# Editing a nanobody against a PAAR domain-containing protein

The surface covered by this nanobody consisted of short strands and adjoining loops, where hydrophobic side chains lay beside a glycine-rich stretch of accessible backbone. It belonged to a PAAR domain-containing protein from Burkholderiaceae, possibly represented here by a single domain.

Target sequence: MRDAQGRDMVRLGDVTDHGGKVIEATAELKHMGIAVSLDGHGVMCPKCGGVFPLLASGPRTHRGRRVGYHGDKAGCGATVIGT

Starting nanobody: QVQLVESGGGLVQAGDSLRLSCAASGRTSSNYFMGWFRQALGKEREFVAVINWSTGATYYTDSVKGRFTISRDNAKNTVYLQMNSLKPEDTAVYYCARADNLIGMRFDNLGSYDYWGQGTQVTVSS

Co-folded model of the target and the binder:
Amino acid sequence: MRDAQGRDMVRLGDVTDHGGKVIEATAELKHMGIAVSLDGHGVMCPKCGGVFPLLASGPRTHRGRRVGYHGDKAGCGATVIGT
Amino acid sequence: QVQLVESGGGLVQAGDSLRLSCAASGRTSSNYFMGWFRQALGKEREFVAVINWSTGATYYTDSVKGRFTISRDNAKNTVYLQMNSLKPEDTAVYYCARADNLIGMRFDNLGSYDYWGQGTQVTVSS
């Protein structure tokens, strides 16, 4: 599901432009059967050699945490590609 | 409490393969990391490989890329390190480790790993 700006939600397993992968999501919110990632959820980054928090933009929230969308950054600067 | 037990170490010749196992027991969380570290005599313990349990995502130190493969077996609660094309410089004690949270941390940060095995010796002769 896309937001009002046409951006796809970030989900478990989505990739980044650093070759990374979203490795954390909430089982309580799913889009097309795949768990959705929220602000602070882990993004594994091979370029930066670690795990970094998703910096979710919203505008949607789940229990007070912003939902991640395509184009949001991980803490290392990688851009998450929502699908 | 989590306990980690390594096995599969030994003495081999350069070019040989060896498979290490790390059996985990105790409480299982849904999203954690299992990794392998190694320590050669007189050197600091160094990162080798890590796998995210829930997604299977992996990361390797440069010196082992293409030769070592980390994998997991959910049914046996076991992580493996398949080591191919072994070299004398791979000689070390290999440790299995588990981190319940690496967010904001590098994979090679020893302090982020909460549980460690006893180690298993791998010796590669020329």

All structures and binding effects below, however plausible, were computed and not measured. Residues were numbered sequentially along each chain, without an antibody numbering scheme. Each round edited the best design so far, called the parent sequence, and was compared with it.

## 1. p.Ile103Val + p.Arg106Lys

In the binder's CDR3, Ile103 lay against target Gly42 and Pro53, while Arg106 hydrogen-bonded to the backbone of target Cys48. Predicted binding was stronger, and the variant became the parent sequence.

Val103 rested on Val51 and Pro53. Lys106 kept the hydrogen bond and added contact with Cys48 and Gly49. The smaller side chains may have fitted more closely, although neither could be credited separately.

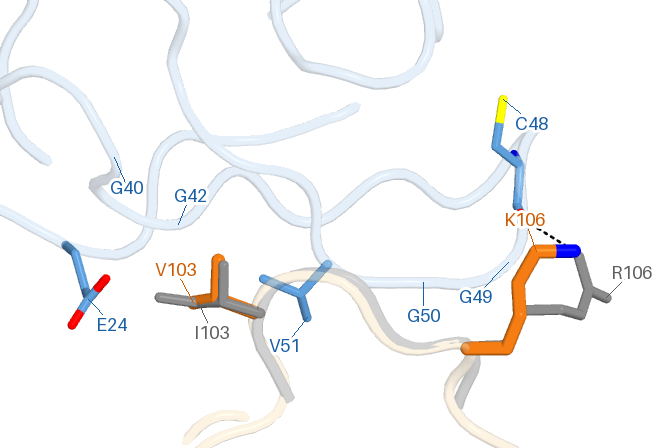
Edits p.Ile103Val + p.Arg106Lys near target Gly42, Cys48 and Val51, with old side chains gray, new ones orange and target residues blue. In every panel, a dashed line is a polar contact in that particular model; only those that persist from model to model count as bonds in the text.

## 2. p.Phe33Leu + p.Met105Pro

Phe33 in CDR1 covered target Ile23 and Val51, and Met105 in CDR3 formed a backbone hydrogen bond with Val51. The variant greatly underperformed in silico.

Leu33 only grazed the target, Pro105 lost the backbone bond, and binder Lys106 lost its bond to Cys48. Proline lacks an amide hydrogen and restricts the backbone, making it the likelier cause.

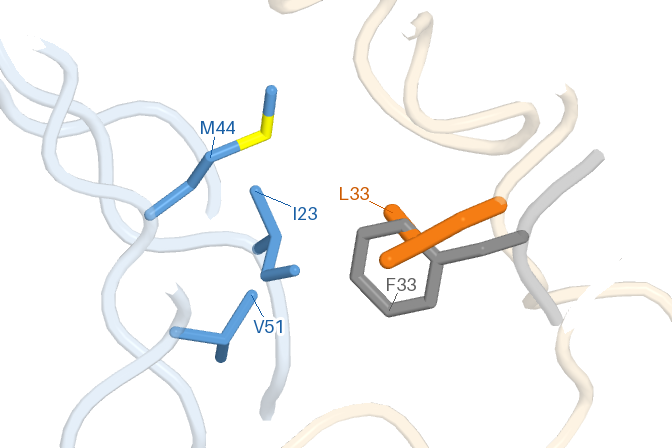
Edit p.Phe33Leu beside target Ile23, Met44 and Val51.

## 3. p.Asn31Tyr + p.Asn52Ile

Asn31 in CDR1, initially bonded to the backbone of target Ile23, now only brushed Ile23 and Glu24. Asn52 in CDR2 rested on Ile23. Predicted binding was much weaker.

Tyr31 hardly reached Glu24. Ile52 retained Ile23, but binder Ala57 left target Met44. Branching close to the backbone at position 52 may have disturbed CDR2.

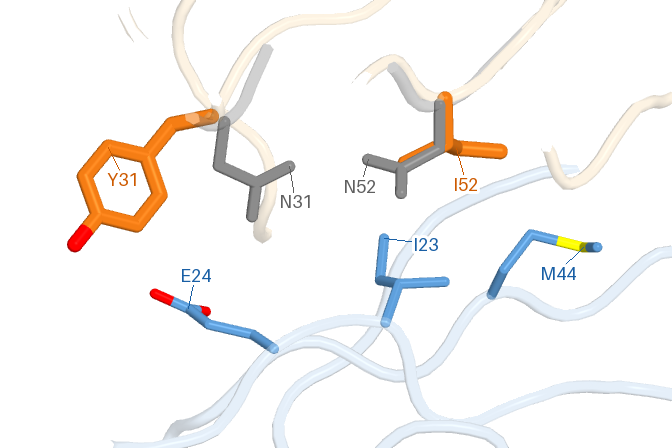
Edits p.Asn31Tyr + p.Asn52Ile near target Ile23, Glu24 and Met44.

## 4. p.Val103Thr + p.Gly104Met

Val103 contacted target Val51 and Pro53, and its CDR3 neighbour Gly104 paired with the Val51 backbone. These edits weakened predicted binding.

Thr103 found no lasting contact, and Met104 lost the hydrogen bond. A hydroxyl may have suited the nonpolar patch poorly, or the loop may have needed glycine's conformational freedom.

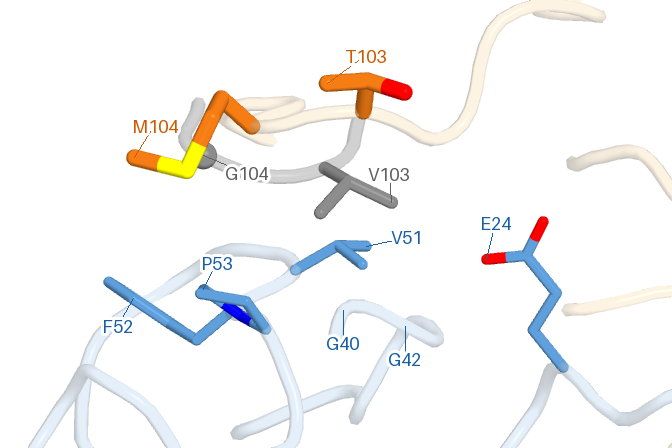
Edits p.Val103Thr + p.Gly104Met near target Val51, Phe52 and Pro53.

## 5. p.Leu102Ile + p.Val103Lys

Both original CDR3 residues touched target Val51, and Val103 also reached Pro53. Predicted binding was essentially unchanged, so the parent sequence was retained.

Ile102 moved to target Ile23, Lys103 had no stable partner, and binder Gly104 lost its backbone bond. New contact between binder Met105 and Val51 perhaps compensated, but the contacts did not fully explain this tolerance.

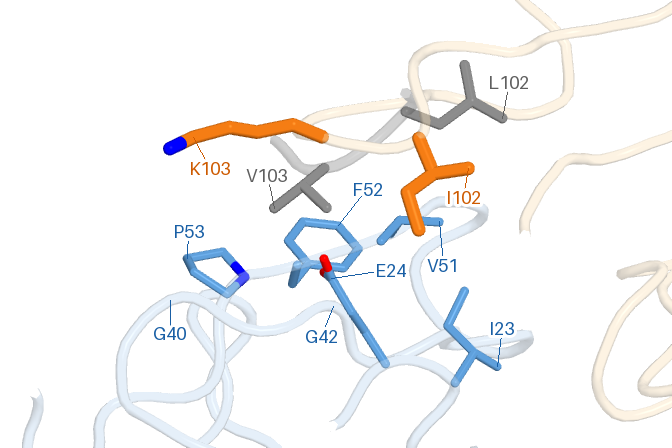
Edits p.Leu102Ile + p.Val103Lys near target Ile23, Val51 and Pro53.

## 6. p.Gly104Tyr + p.Phe107Tyr

Gly104 bonded to the backbone of target Val51. Phe107, also in CDR3, spread over Met44, Gly49, Gly50 and Val51 and formed a backbone bond with Gly49. In silico, the variant underperformed by a wide margin.

It could not be placed reliably on the target. Replacing glycine with a large ring seemed more disruptive than adding a hydroxyl, although this round could not separate them.

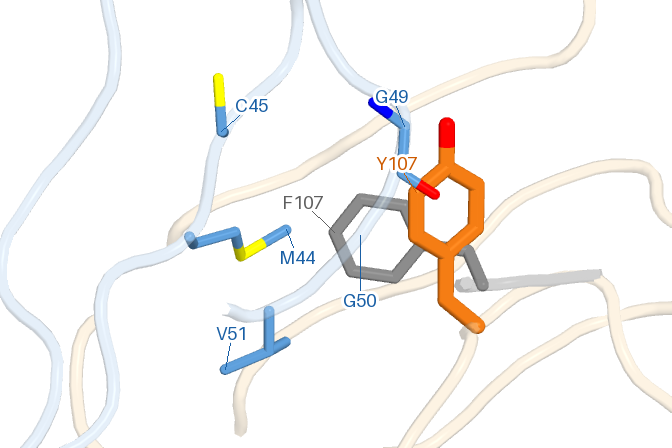
Edit p.Phe107Tyr, overlaid on the earlier design's pose, near target Met44, Gly49 and Val51.

## 7. p.Leu102Pro + p.Gly104Asn

Leu102 leaned on target Val51, whose backbone was bonded to Gly104. Much weaker binding was predicted.

Asn104 preserved the bond, but Pro102 scarcely met Val51, and binder Val103 left both Val51 and Pro53. Either edit could have reshaped CDR3, and keeping this hydrogen bond was evidently insufficient.

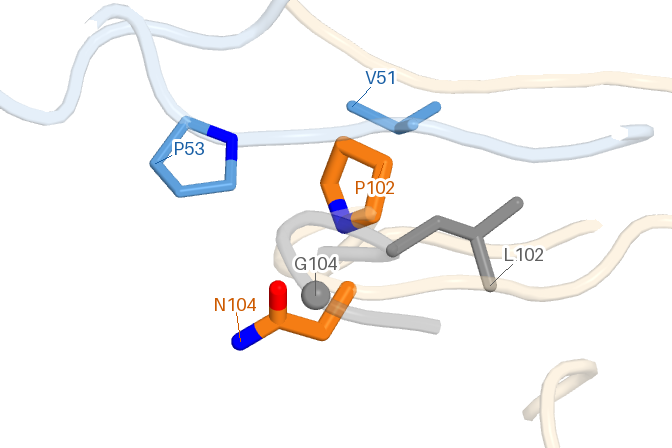
Edits p.Leu102Pro + p.Gly104Asn beside target Val51 and Pro53.

## 8. p.Asn31Leu + p.Tyr59Arg

Asn31 lightly touched target Ile23 and Glu24, while Tyr59 in CDR2 lay over Pro46 and Gly49. The pair underperformed in silico.

Leu31 made no persistent contact. Arg59 stayed on Pro46 and bonded to its backbone, but Gly49 contact and the bond from binder Lys106 to Cys48 disappeared. The new bond apparently did not offset these losses.

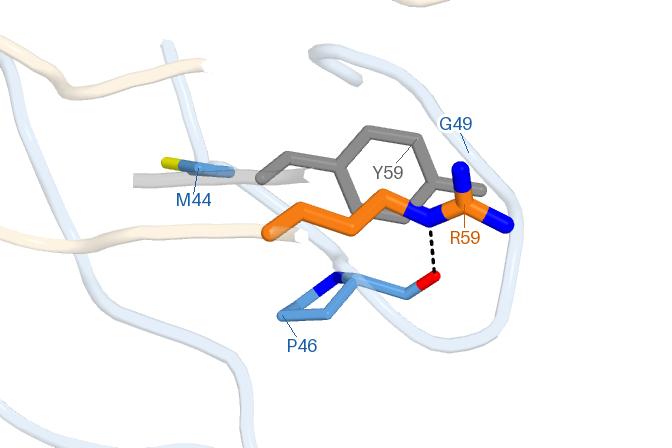
Edit p.Tyr59Arg near target Met44, Pro46 and Gly49.

## 9. p.Asn31Asp + p.Phe107Met

Asn31 lay at the fringe by target Ile23 and Glu24, whereas Phe107 covered Met44 and Gly49 through Val51. Predicted binding became far weaker.

No dependable binding arrangement emerged. Flexible methionine probably could not replace a flat ring against the glycines, and Asp31 may also have been repelled by Glu24.

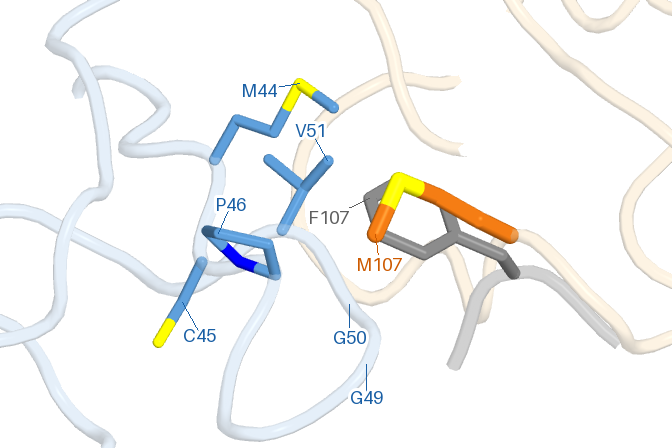
Edit p.Phe107Met near target Met44, Gly49, Gly50 and Val51.

## 10. p.Asn31Ser + p.Phe107Leu

The same marginal contact of Asn31 and broad contact of Phe107, around target Met44 and Gly50, were edited. The variant fell far short of the parent sequence in silico.

Its position on the target was again uncertain. Since serine introduced no charge, loss of the aromatic ring was the more plausible shared cause.

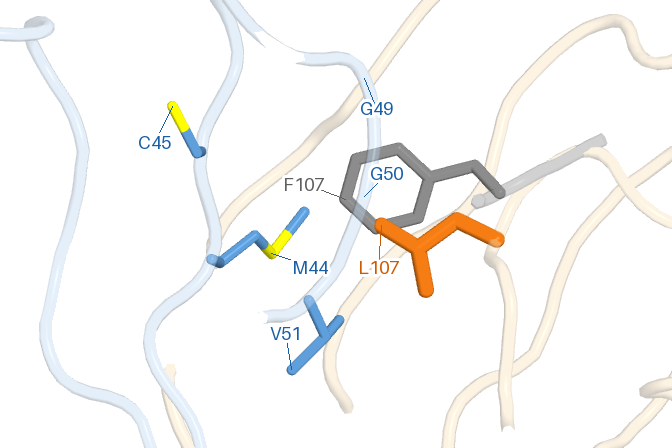
Edit p.Phe107Leu, overlaid on the earlier design's pose, near target Met44, Gly49 and Gly50.

## 11. p.Thr55Ile + p.Ala57Leu

Within CDR2, Thr55 touched target Leu12 and Ile23, and Ala57 touched Met44. Predicted binding stayed about level, and the edits were not carried forward.

Ile55 kept Ile23 but lost Leu12, while Leu57 added Lys21 to its Met44 contact. This edge seemed to accommodate extra hydrophobic bulk without net benefit.

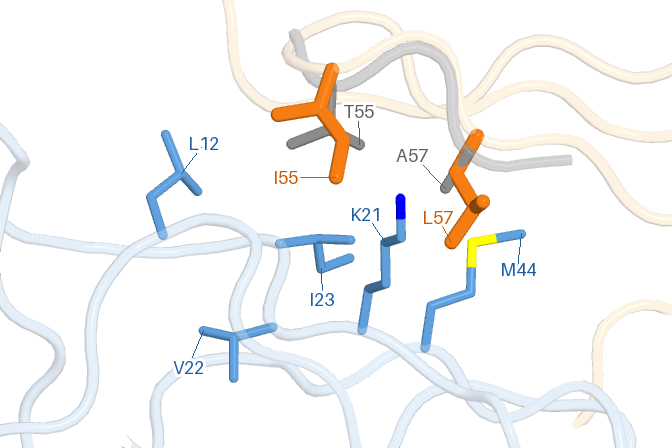
Edits p.Thr55Ile + p.Ala57Leu near target Leu12, Lys21, Ile23 and Met44.

## 12. p.Val103Pro + p.Phe107Leu

Val103 sat on target Val51 and Pro53, and Phe107 spanned Met44 and Gly49 through Val51. The combination underperformed severely in silico.

As in round 10, a Leu107 variant could not be positioned with confidence. This again implicated the missing ring, though proline may have added strain.

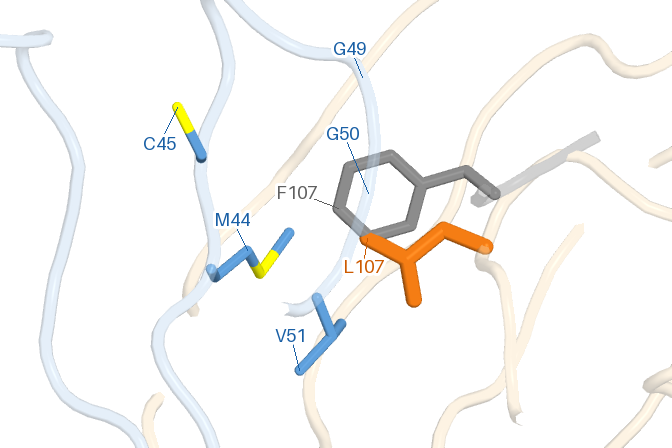
Edit p.Phe107Leu, overlaid on the earlier design's pose, near target Met44, Gly50 and Val51.

## 13. p.Leu102Ala + p.Val103Tyr

Leu102 and Val103 shared target Val51, with Val103 extending to Pro53. Predicted binding was far weaker than for the parent sequence.

Ala102 still reached Val51, but Tyr103 did not settle on the target, and binder Gly104 and Lys106 lost their hydrogen bonds. Redistributing bulk may have displaced the loop, although similar losses in round 5 had been tolerated.

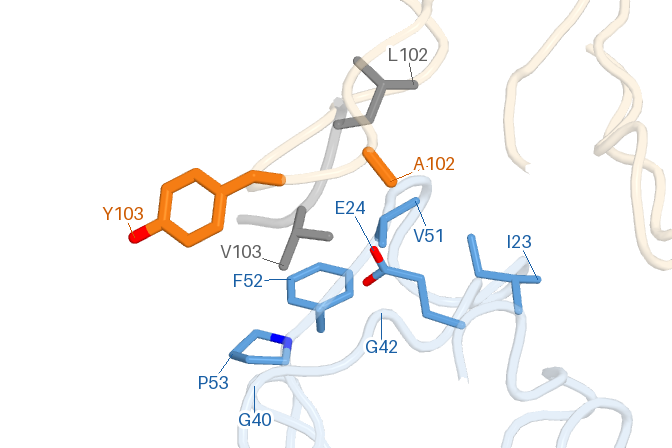
Edits p.Leu102Ala + p.Val103Tyr near target Gly42, Val51 and Pro53.

## 14. p.Asn52Thr + p.Ser54Tyr

In CDR2, Asn52 rested against target Ile23, which Ser54 only skimmed. The edited nanobody underperformed in silico.

Thr52 maintained contact, Tyr54 gained no steady partner, and binder Leu102 and Val103 withdrew from Val51. Threonine, branched like the isoleucine of round 3, may have altered how the loops sat.

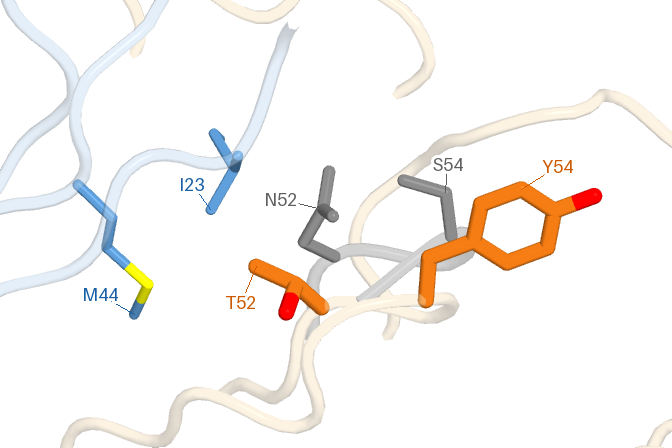
Edits p.Asn52Thr + p.Ser54Tyr beside target Ile23 and Met44.

## 15. p.Phe33Leu + p.Asn52His

Phe33 bridged target Ile23 and Val51, and Asn52 adjoined Ile23. The variant outperformed the parent sequence in silico and replaced it.

Leu33 contacted Met44, while His52 held Ile23. Binder Asn31 engaged Glu24, Met105 settled on Val51, and Lys106 exchanged its Cys48 bond for contact with Phe52. A smaller residue at 33 and a ring at 52 may have fitted together well. The result also strengthened the case against Pro105 in round 2.

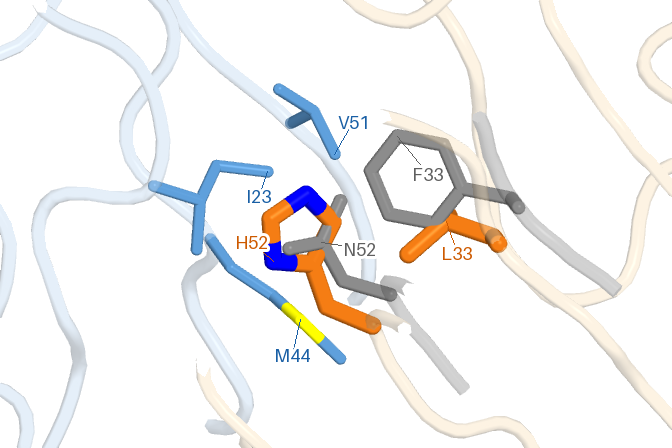
Edits p.Phe33Leu + p.Asn52His near target Ile23, Met44 and Val51.

## 16. p.Thr58Val + p.Tyr59Arg

Thr58 in CDR2 made glancing contact with target Met44, and Tyr59 lay on Pro46. Weaker binding was predicted.

Val58 remained peripheral, while Arg59 again contacted Pro46 and bonded to its backbone. Contacts alone did not explain the decline, though tyrosine's ring may have suited proline better.

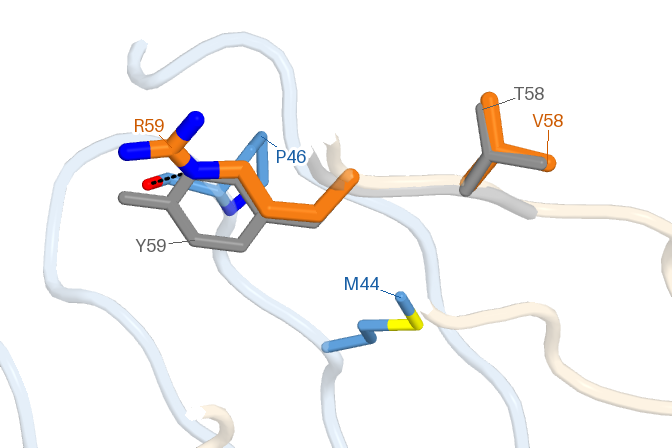
Edits p.Thr58Val + p.Tyr59Arg beside target Met44 and Pro46.

## 17. p.Asn31Val + p.Phe107Tyr

Asn31 now hydrogen-bonded to target Glu24. Phe107 covered Met44, Cys45, Gly49 and Gly50, retaining its Gly49 backbone bond. These edits gave weaker predicted binding.

Val31 touched Glu24 but could not supply the side-chain bond. Tyr107 preserved the backbone bond and traded Cys45 for Val51, while binder Leu33 left Met44. Either edit could have been costly, but the retained pose pointed toward Tyr104 as the main disruption in round 6.

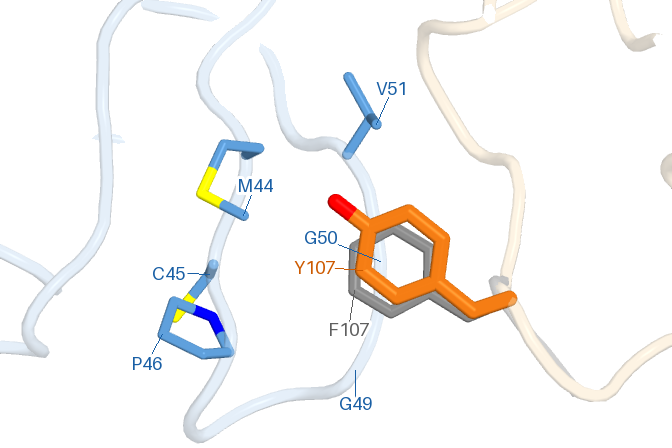
Edit p.Phe107Tyr near target Met44, Cys45, Gly49 and Val51.

## 18. p.Tyr59Trp + p.Leu102Arg

Tyr59 rested on target Pro46, and Leu102 lightly brushed Ile23, Glu24 and Val51. The variant underperformed markedly in silico.

Trp59 kept Pro46 and bonded to its backbone. Arg102 merely grazed Val51, forming no salt bridge with Glu24, and binder Asn31 no longer lay against Glu24. A long, charged side chain may have fitted poorly here, although tryptophan could also have contributed.

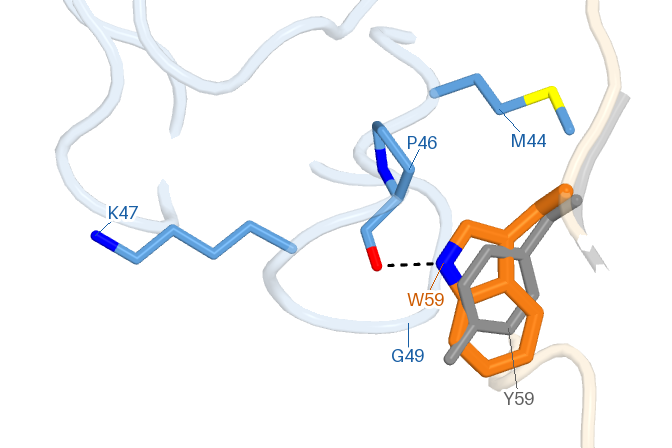
Edit p.Tyr59Trp near target Met44, Pro46, Lys47 and Gly49.

## What the predictions favored

The best design came from round 15 and carried p.Phe33Leu + p.Asn52His + p.Ile103Val + p.Arg106Lys. Its interface was modelled with confidence, and its predicted binding was far stronger than that of the starting nanobody.

Final nanobody: QVQLVESGGGLVQAGDSLRLSCAASGRTSSNYLMGWFRQALGKEREFVAVIHWSTGATYYTDSVKGRFTISRDNAKNTVYLQMNSLKPEDTAVYYCARADNLVGMKFDNLGSYDYWGQGTQVTVSS

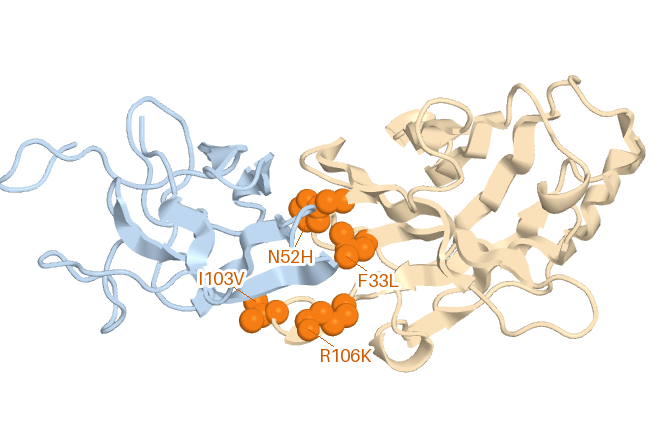
The final complex, with the target pale blue, the binder pale orange and side chains differing from the start as orange spheres.

The predictions favored a CDR3 running along the target's backbone, with Gly104 and Met105 bonded to Val51 and Phe107 bonded to Gly49. Position 107 appeared to need an aromatic ring, preferably phenylalanine, over Met44 and the glycines, and position 104 did best as glycine. Compact Val103 on Pro53 and Lys106 on Phe52 accompanied this core, although position 103 allowed some variation.

In the other loops, the favored residues were polar Asn31 at target Glu24, Leu33 at Met44 paired with His52 at Ile23, and Tyr59 at Pro46. Positions 55 and 57 tolerated larger hydrophobic residues without gain.

The predictions disfavored proline at 102, 103 or 105, any tested side chain at 104, aliphatic replacements at 107 and β-branched residues at 52. Added hydrogen bonds from position 59 to Pro46 never accompanied an improvement. Because edits were always paired, these preferences remained inferences.